Client: What is the target, and where does the antibody meet it?

Consultant: It is a T9SS type B sorting domain-containing protein from Empedobacter, possibly just one domain of it. The site centres on its C-terminal strand and tail, with neighbouring strands and loops. The structures and binding effects discussed here all come from computation, not from experiment.

Client: The target sequence is: MSKFLTAYPNAVIEIYDRFEKNVKTITQADQFIWDGRIRGKSVPTDNYWYVIKLNDEQTKSGSILIKIR

The starting antibody Fv is: VH: EVQLVESGGGLVRPGRSLRLSCTVSGFTFSFYAMSWVRQAPGKGLEWISFIGNEALDYTKEYAASVKGRFTISRDDSKNIAYLQMNSLKTEDTAVYYCTRAELLLSGMRLGYLMDVWGQGTTVTVSS VL: DIQMTQSPSSLSASVGDRVTITCRTSQDIDTSLAWYQQKPGKAPKLLIFDADELQTGVPSRFSGSGSGTVFTLTISSLQPEDFAAYYCQQYRIFPWTFGQGTRLEIK

Here is the predicted structure of the unmutated complex.
Amino acid sequence: MSKFLTAYPNAVIEIYDRFEKNVKTITQADQFIWDGRIRGKSVPTDNYWYVIKLNDEQTKSGSILIKIR
Amino acid sequence: EVQLVESGGGLVRPGRSLRLSCTVSGFTFSFYAMSWVRQAPGKGLEWISFIGNEALDYTKEYAASVKGRFTISRDDSKNIAYLQMNSLKTEDTAVYYCTRAELLLSGMRLGYLMDVWGQGTTVTVSS
Amino acid sequence: DIQMTQSPSSLSASVGDRVTITCRTSQDIDTSLAWYQQKPGKAPKLLIFDADELQTGVPSRFSGSGSGTVFTLTISSLQPEDFAAYYCQQYRIFPWTFGQGTRLEIK
């Protein structure tokens, strides 16, 4: 995933919960890495989905199950 | 309701070909990877193939036992995954299951998890 | 390739018993381990993923533990519907591999 994104430095990854709320946005500044935490608190173990906006015209989406230990 | 329905199984002679289909419903197919697992009569489970979704550039993986003979593919517009099986052998006799695979983030590690299975389709390769 | 060995291969037990099934791996897989239940003539069903996380809808009498190379599935109070085959599976690296299975039978 992250190797693919080196070709798209302006890419933005958005993570959404089951209620369609954006819970995290991940960018090149984050090196496209996220530990599943918001303000030190892990997100609930659940199904989320990601939207990768590679540029203004290209978007990739998928489902992600997140479990933070 | 999430469903995976395999079809295309049957009785074929060794050396012939067969194509299995997995028709999915109840979820957004393009969000998930897919896999095939088989089970020979009275035996355990054997993973045989994987195909990623578009986010993974549809990357494909195969078990050594089928590599070069089987081809996994998918058509996201039709909600169907396929397994093309060429040069079939008697040891390919099994129930074939399609599975949905979901990306899992555990800690900082990514992996795929088979979370939903179809009911299977039976392939018998016999003279 | 990562080899998966389950023990025992078969087990007889009574309703209400506590049973434990062990899965050992030939390489460190951290927590990338799933457990499946398969009843005769049916497809496998995911019980536990990430070594210890219960799949939605799985009864709380099922639990998993372990990391690295040794993992256990425990059923705390066996019910009639739990008589089935159980498989561990690693998803750390391709090829994905399963244990040989454990058949749990009614005594």

Consultant: Numbering runs sequentially along each chain. Antibody residues carry HC for the heavy chain or LC for the light chain, and all others belong to the target. Each trial is built on the current lead, initially the starting design, and compared with it.

Client: The first trial is HC L105V. What does that leucine do?

Consultant: HC Leu105, in CDR-H3, packs against Ile64 and Ile66 while its backbone hydrogen-bonds to Leu65 and Lys67. The mutation is predicted to be harmful. No reliable pose emerges, but valine may be too short to reach both isoleucines.

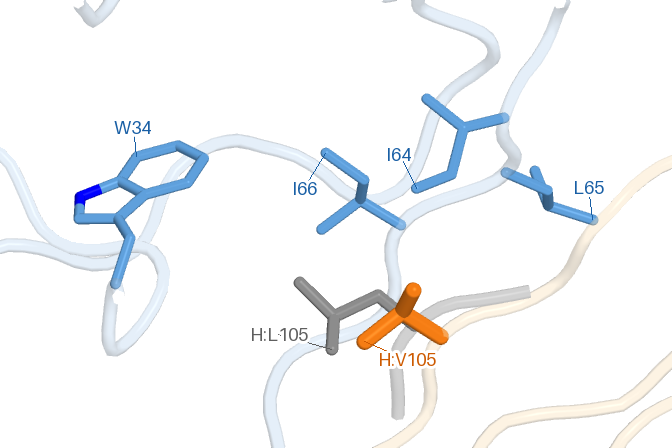
HC L105V near target Trp34, Ile64, Leu65 and Ile66, with the old side chain gray, the new one orange and target residues blue. Throughout, dashed lines are the polar contacts of just the one model drawn; the discussion ignores those that don't recur across predictions.

Client: What about HC G107W, in the same loop?

Consultant: HC Gly107 makes a backbone hydrogen bond with Lys67. Predicted binding is essentially unchanged, so glycine stays. Tryptophan loses that bond but lies against Arg37 and Ile68, perhaps an even exchange.

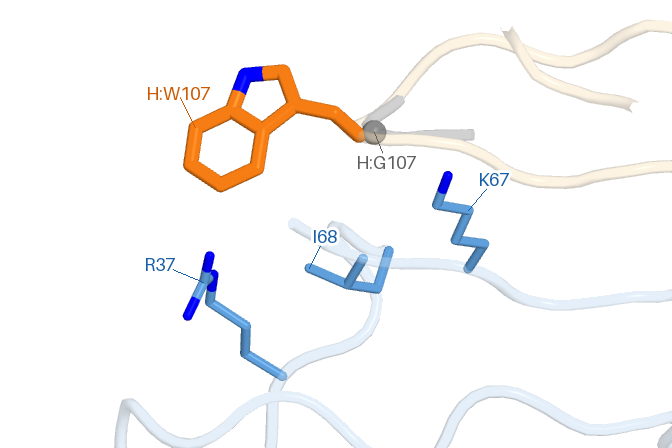
HC G107W with target Arg37, Lys67 and Ile68.

Client: And HC N53Y?

Consultant: HC Asn53, in CDR-H2, hydrogen-bonds to Tyr50. The variant underperforms in silico. Its placement is uncertain, though a bulky ring plausibly cannot reproduce the small amide's bond.

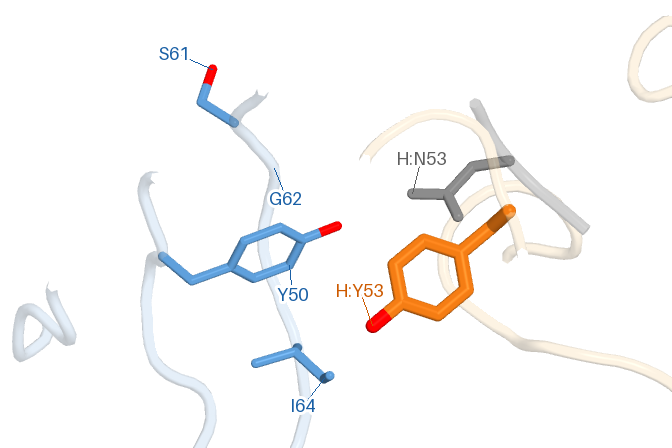
HC N53Y beside target Tyr50, Ser61, Gly62 and Ile64.

Client: How does HC L104V fare?

Consultant: HC Leu104 rests on Leu65, and its replacement scores below the current lead. There is no dependable pose to inspect. Valine is still hydrophobic, so lost reach or its branching near the backbone may be responsible.

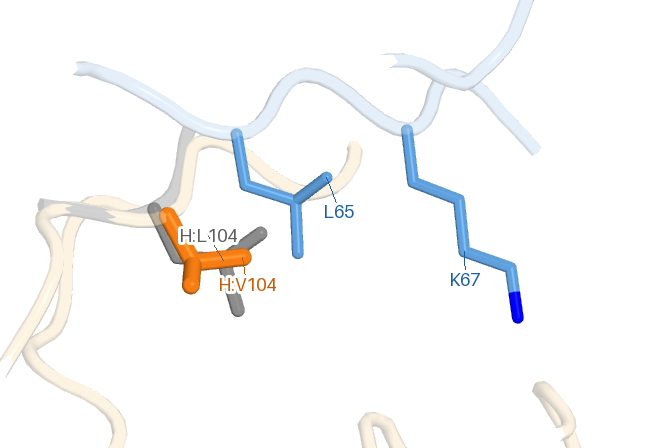
HC L104V with target Leu65 and Lys67.

Client: What happens with LC D52L?

Consultant: LC Asp52, in CDR-L2, forms salt bridges with Lys67 and Arg69. The mutation is predicted to be harmless, but offers no gain and is not kept. Leucine cannot form those bridges, and without a trustworthy pose the tolerance is unexplained.

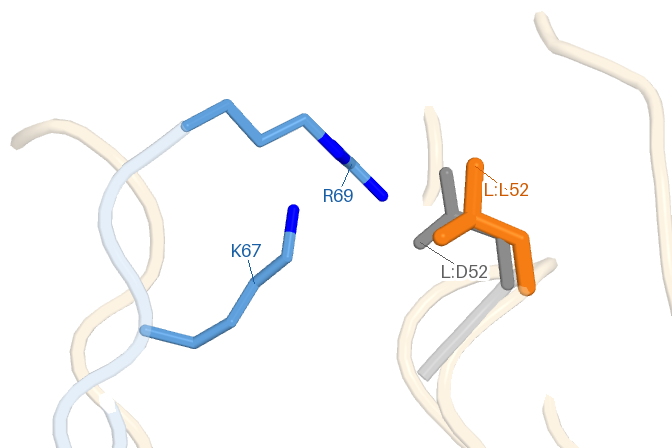
LC D52L near target Lys67 and Arg69.

Client: And HC A55G?

Consultant: HC Ala55, in CDR-H2, sits against Tyr50. With glycine, predicted binding is reduced. The pose is unresolved, but removing the methyl group probably costs packing and loosens the loop.

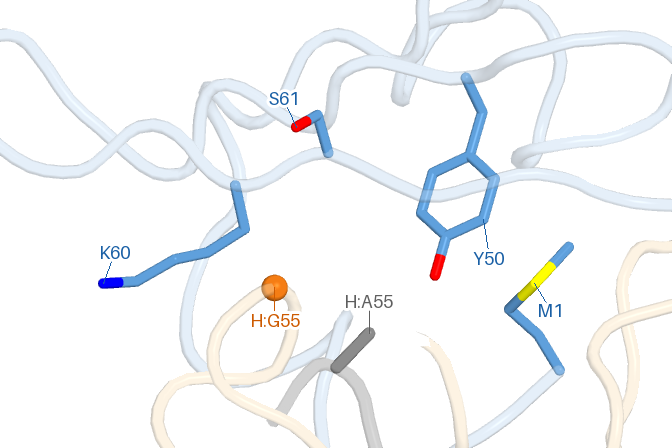
HC A55G with target Met1, Tyr50, Lys60 and Ser61.

Client: What does the pair HC D57F + HC M108I do?

Consultant: HC Asp57 touches Phe4, and HC Met108 touches Ile33 and Asp35. The pair scores about level with the current lead and is set aside. Both new residues keep the same partners, and LC Asp50 gains a backbone hydrogen bond to Lys67. These spots may be permissive, although opposing effects could cancel.

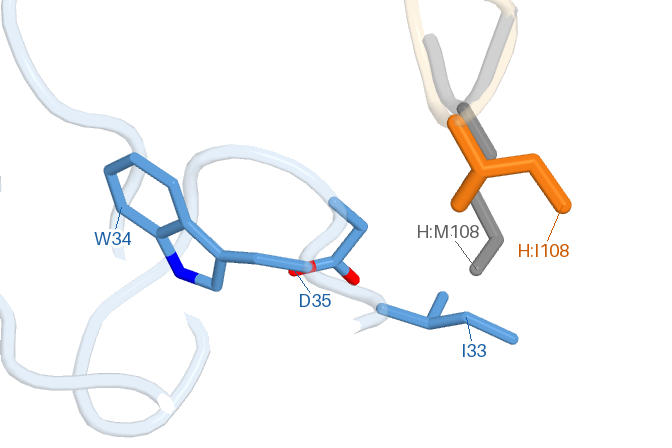
HC M108I with target Ile33, Trp34 and Asp35.

Client: Next is HC G107D.

Consultant: HC Gly107 offers just its backbone bond with Lys67. Aspartate outperforms it in silico by a wide margin, and this variant becomes the current lead. It retains that bond and adds one to the backbone of Arg69, while LC Thr31 gains a hydrogen bond to Arg69. The added bonds likely anchor the target's tail, whose positive side chains should also suit an acid.

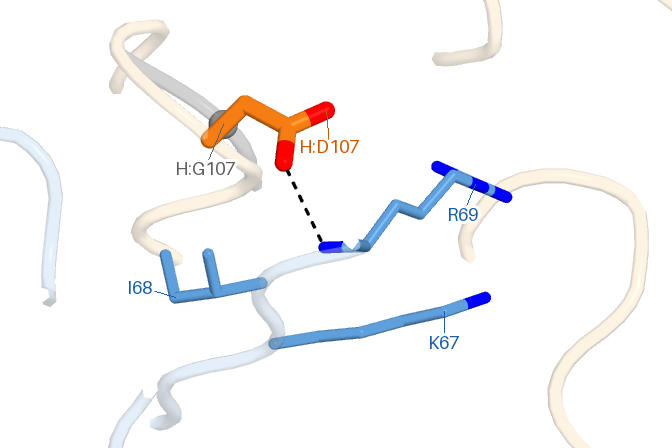
HC G107D with target Lys67, Ile68 and Arg69.

Client: How about LC D52S?

Consultant: LC Asp52 starts out bridging to Lys67 and Arg69. Serine is predicted to be very harmful, and gives no reliable pose. Lost charge is a tempting explanation, yet uncharged leucine is tolerated in the earlier design. Either the replacement's identity or the different background may matter.

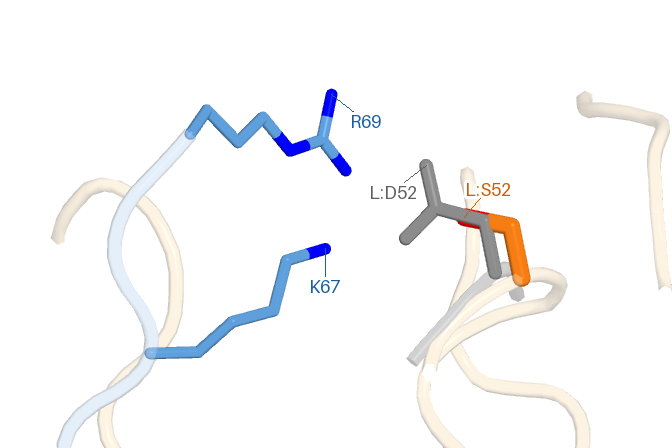
LC D52S beside target Lys67 and Arg69.

Client: And HC L105F?

Consultant: HC Leu105 covers Ile64 and Ile66 and pairs its backbone with Leu65 and Lys67. The variant scores below the current lead. Phenylalanine keeps all this and also reaches Trp34 and Asp35, but HC Asp107 loses its backbone bond with Lys67 while gaining packing on Arg69. The ring may displace the loop. Given the valine result, leucine looks the best-fitting size tried.

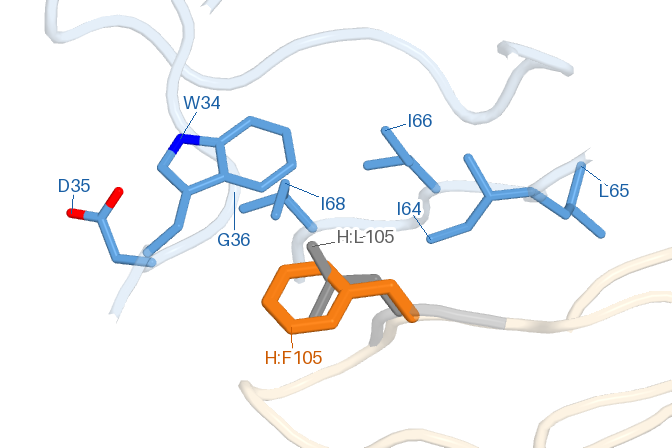
HC L105F among target Trp34, Asp35, Gly36, Ile64, Leu65, Ile66 and Ile68.

Client: What comes of HC F31L + HC D107P?

Consultant: HC Phe31, in CDR-H1, lies over Ser61, Gly62 and Ser63, with a backbone bond to Ser63. HC Asp107 bonds to the backbones of Lys67 and Arg69. Predicted binding is sharply reduced, with no convincing pose. Leucine lacks a flat ring, and proline has neither a backbone NH nor a carboxylate, so either could be responsible.

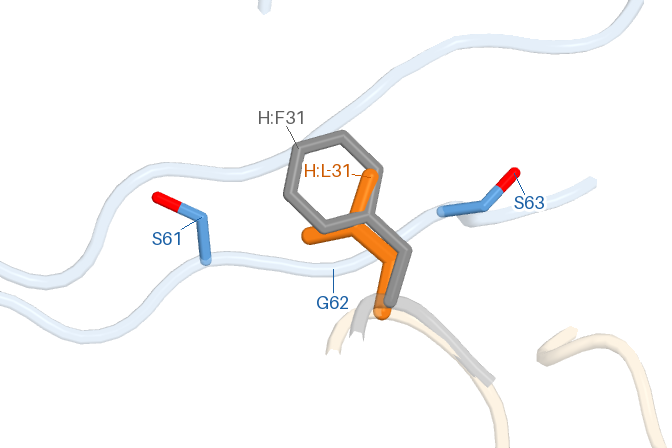
HC F31L laid onto the earlier design's pose, with target Ser61, Gly62 and Ser63.

Client: And the framework mutation LC F49V?

Consultant: LC Phe49 packs against Leu65. Valine underperforms in silico. It only grazes Leu65 and Lys67. Although HC Asp107 gains packing on Arg69, HC Phe31 loses its packing on Ser63, HC Glu102 leaves Leu65, and LC Thr31 loses its bond to Arg69. The ring seems to brace the wider interface.

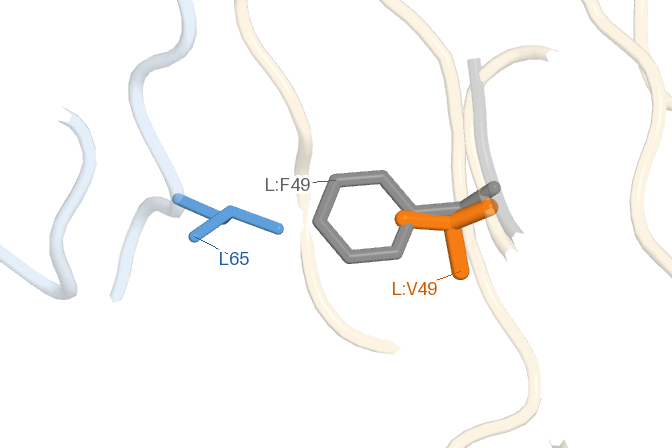
LC F49V next to target Leu65.

Client: What about HC F31Y + HC E54D?

Consultant: HC Phe31 covers Ser61 through Ser63 and pairs its backbone with Ser63, while HC Glu54, in CDR-H2, has a backbone hydrogen bond to Lys60. The pair is predicted to be helpful and is carried forward. Tyrosine preserves the ring's contacts, and aspartate keeps the backbone bond while adding a salt bridge with Lys60. The shorter acid may place its charge better, but neither mutation is tried alone.

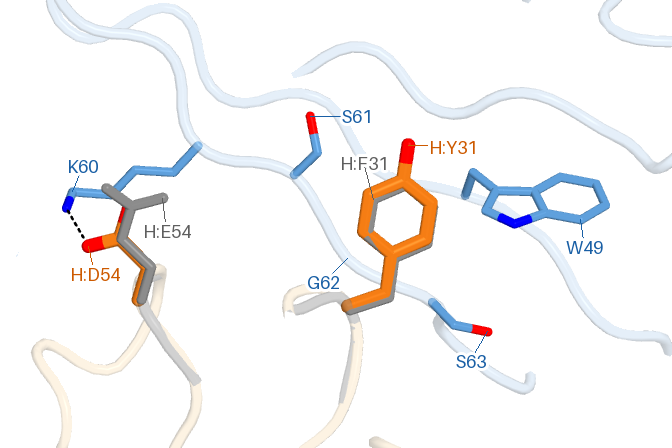
HC F31Y + HC E54D with target Trp49, Lys60, Ser61, Gly62 and Ser63.

Client: How does HC L104K do?

Consultant: HC Leu104 makes a hydrophobic contact with Leu65. The variant scores far below the current lead and cannot be placed reliably. Lysine presumably brings an unwelcome positive charge beside Leu65 and near Lys67. As with valine, leucine's shape is lost too.

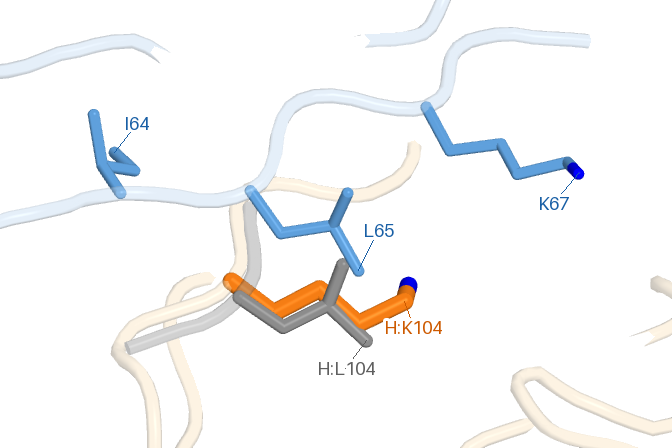
HC L104K with target Ile64, Leu65 and Lys67.

Client: And HC E102H + HC D107Y?

Consultant: HC Glu102, in CDR-H3, hydrogen-bonds to Ser63 and packs on Ser63 and Leu65. HC Asp107 holds the backbones of Lys67 and Arg69. Together the mutations are predicted to be harmful. Histidine keeps glutamate's contacts and adds Ile64, whereas tyrosine loses both bonds and merely leans on Arg69. That makes tyrosine the likelier cause, though its effect is not isolated.

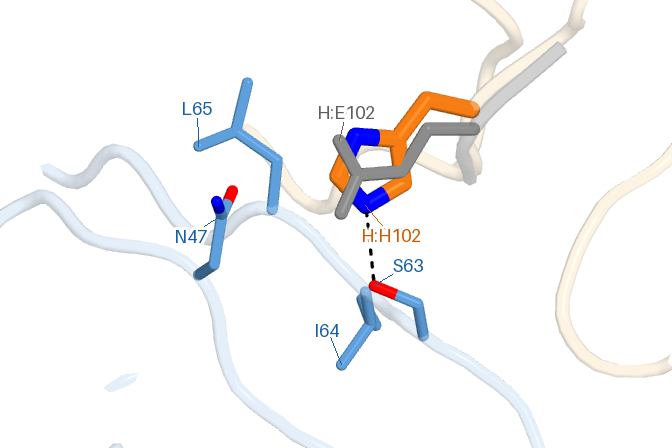
HC E102H with target Asn47, Ser63, Ile64 and Leu65.

Client: What does HC E102Q give?

Consultant: HC Glu102 again starts with its Ser63 hydrogen bond and its packing on Ser63 and Leu65. Predicted binding is improved, making this the current lead. Glutamine still bonds to Ser63 and touches Leu65, and adds hydrogen bonds to Asn47 and the Ser63 backbone. An amide can donate as well as accept, which probably suits these uncharged partners.

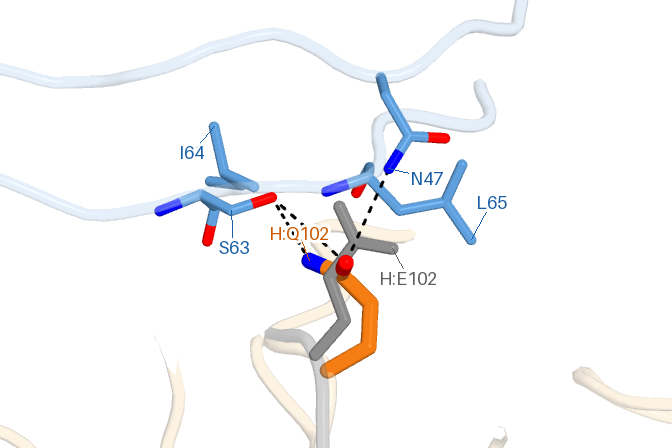
HC E102Q with target Asn47, Ser63, Ile64 and Leu65.

Client: And HC L56D?

Consultant: HC Leu56, in CDR-H2, touches Met1. The variant outperforms the current lead in silico and takes its place. Aspartate has no lasting target contact, while elsewhere LC Thr31 gains packing on Arg69. The local contacts do not explain the gain.

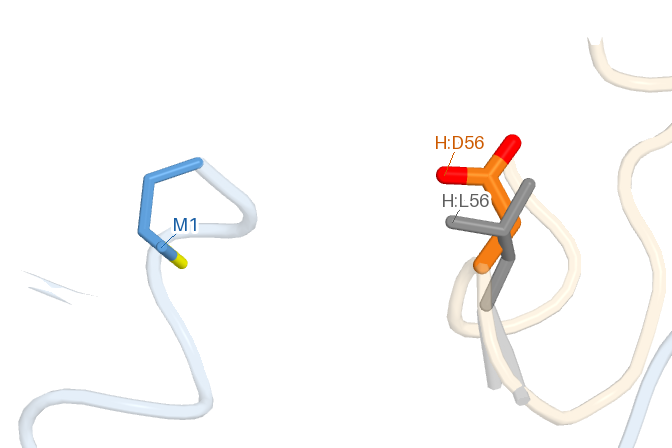
HC L56D near target Met1.

Client: What about HC Y32N + HC D107W?

Consultant: HC Tyr32, in CDR-H1, packs on Ser63 and hydrogen-bonds to it, and HC Asp107 bonds to Lys67 and Arg69. The pair underperforms badly in silico. Asparagine scarcely reaches Ser63, tryptophan trades both bonds for packing on Arg69, and LC Thr31 loses its hold on Arg69. Both sites probably suffer, in unknown proportion. Tryptophan's earlier neutral result is against glycine, which has less to lose.

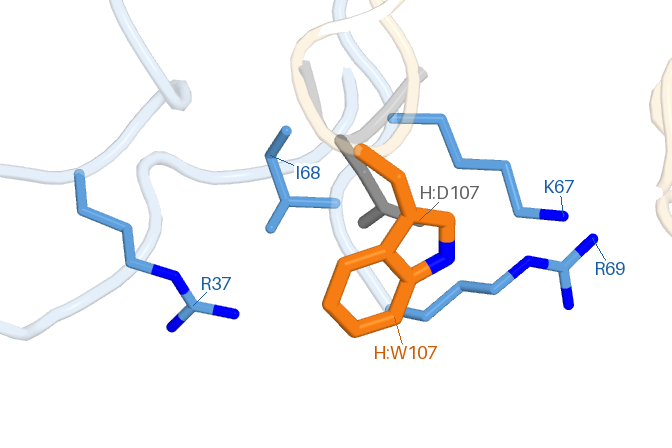
HC D107W with target Arg37, Lys67, Ile68 and Arg69.

Client: Which design comes out best overall?

Consultant: The one carrying HC F31Y + HC E54D + HC L56D + HC E102Q + HC G107D, with the light chain unchanged. It scores far above the start, and its interface is predicted with confidence.

Its sequence is: VH: EVQLVESGGGLVRPGRSLRLSCTVSGFTFSYYAMSWVRQAPGKGLEWISFIGNDADDYTKEYAASVKGRFTISRDDSKNIAYLQMNSLKTEDTAVYYCTRAQLLLSDMRLGYLMDVWGQGTTVTVSS VL: DIQMTQSPSSLSASVGDRVTITCRTSQDIDTSLAWYQQKPGKAPKLLIFDADELQTGVPSRFSGSGSGTVFTLTISSLQPEDFAAYYCQQYRIFPWTFGQGTRLEIK

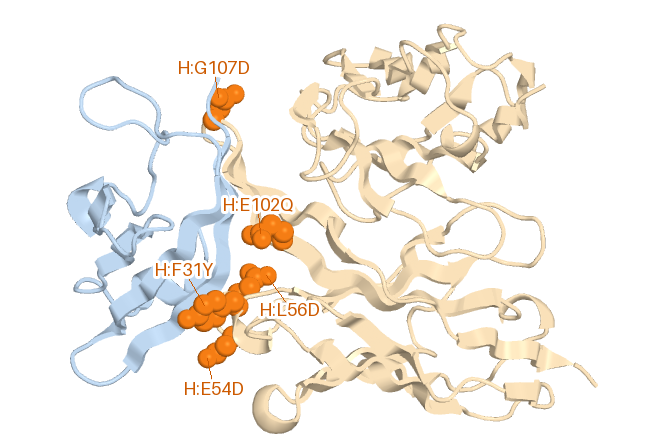
The whole final complex, with the target pale blue, the binder pale orange and side chains that differ from the start as orange spheres.

Client: So what does this target want from a binder?

Consultant: The predictions favor backbone pairing along its C-terminal strand: HC Tyr31 with Ser63, HC Leu103 with Leu65, HC Leu105 with Leu65 and Lys67, and HC Asp107 with Lys67. Hydrophobic side chains complete the fit, with HC Leu103 and HC Leu105 on Ile64, HC Leu105 also on Ile66, and HC Leu104 and LC Phe49 on Leu65.

Around Ser63, the favored design has aromatic rings at HC positions 31 and 32 and an amide at HC Gln102. Tyr50 suits the small HC Asn53 and HC Ala55. Acids face the basic residues, with HC Asp54 at Lys60 and LC Asp50, LC Asp52 and LC Glu53 around Lys67 and Arg69. The largest predicted gain comes from HC Asp107 bonding to the Arg69 backbone. HC Asp56 is favored too, for unclear reasons.

The predictions argue against resizing HC Leu105, shortening HC Leu104 or making it positive, shrinking LC Phe49 or HC Ala55, putting a ring in place of HC Asn53, and using serine at LC position 52. Every pair that replaces HC Asp107 also falls behind, so its hydrogen bonds look more valuable than extra bulk.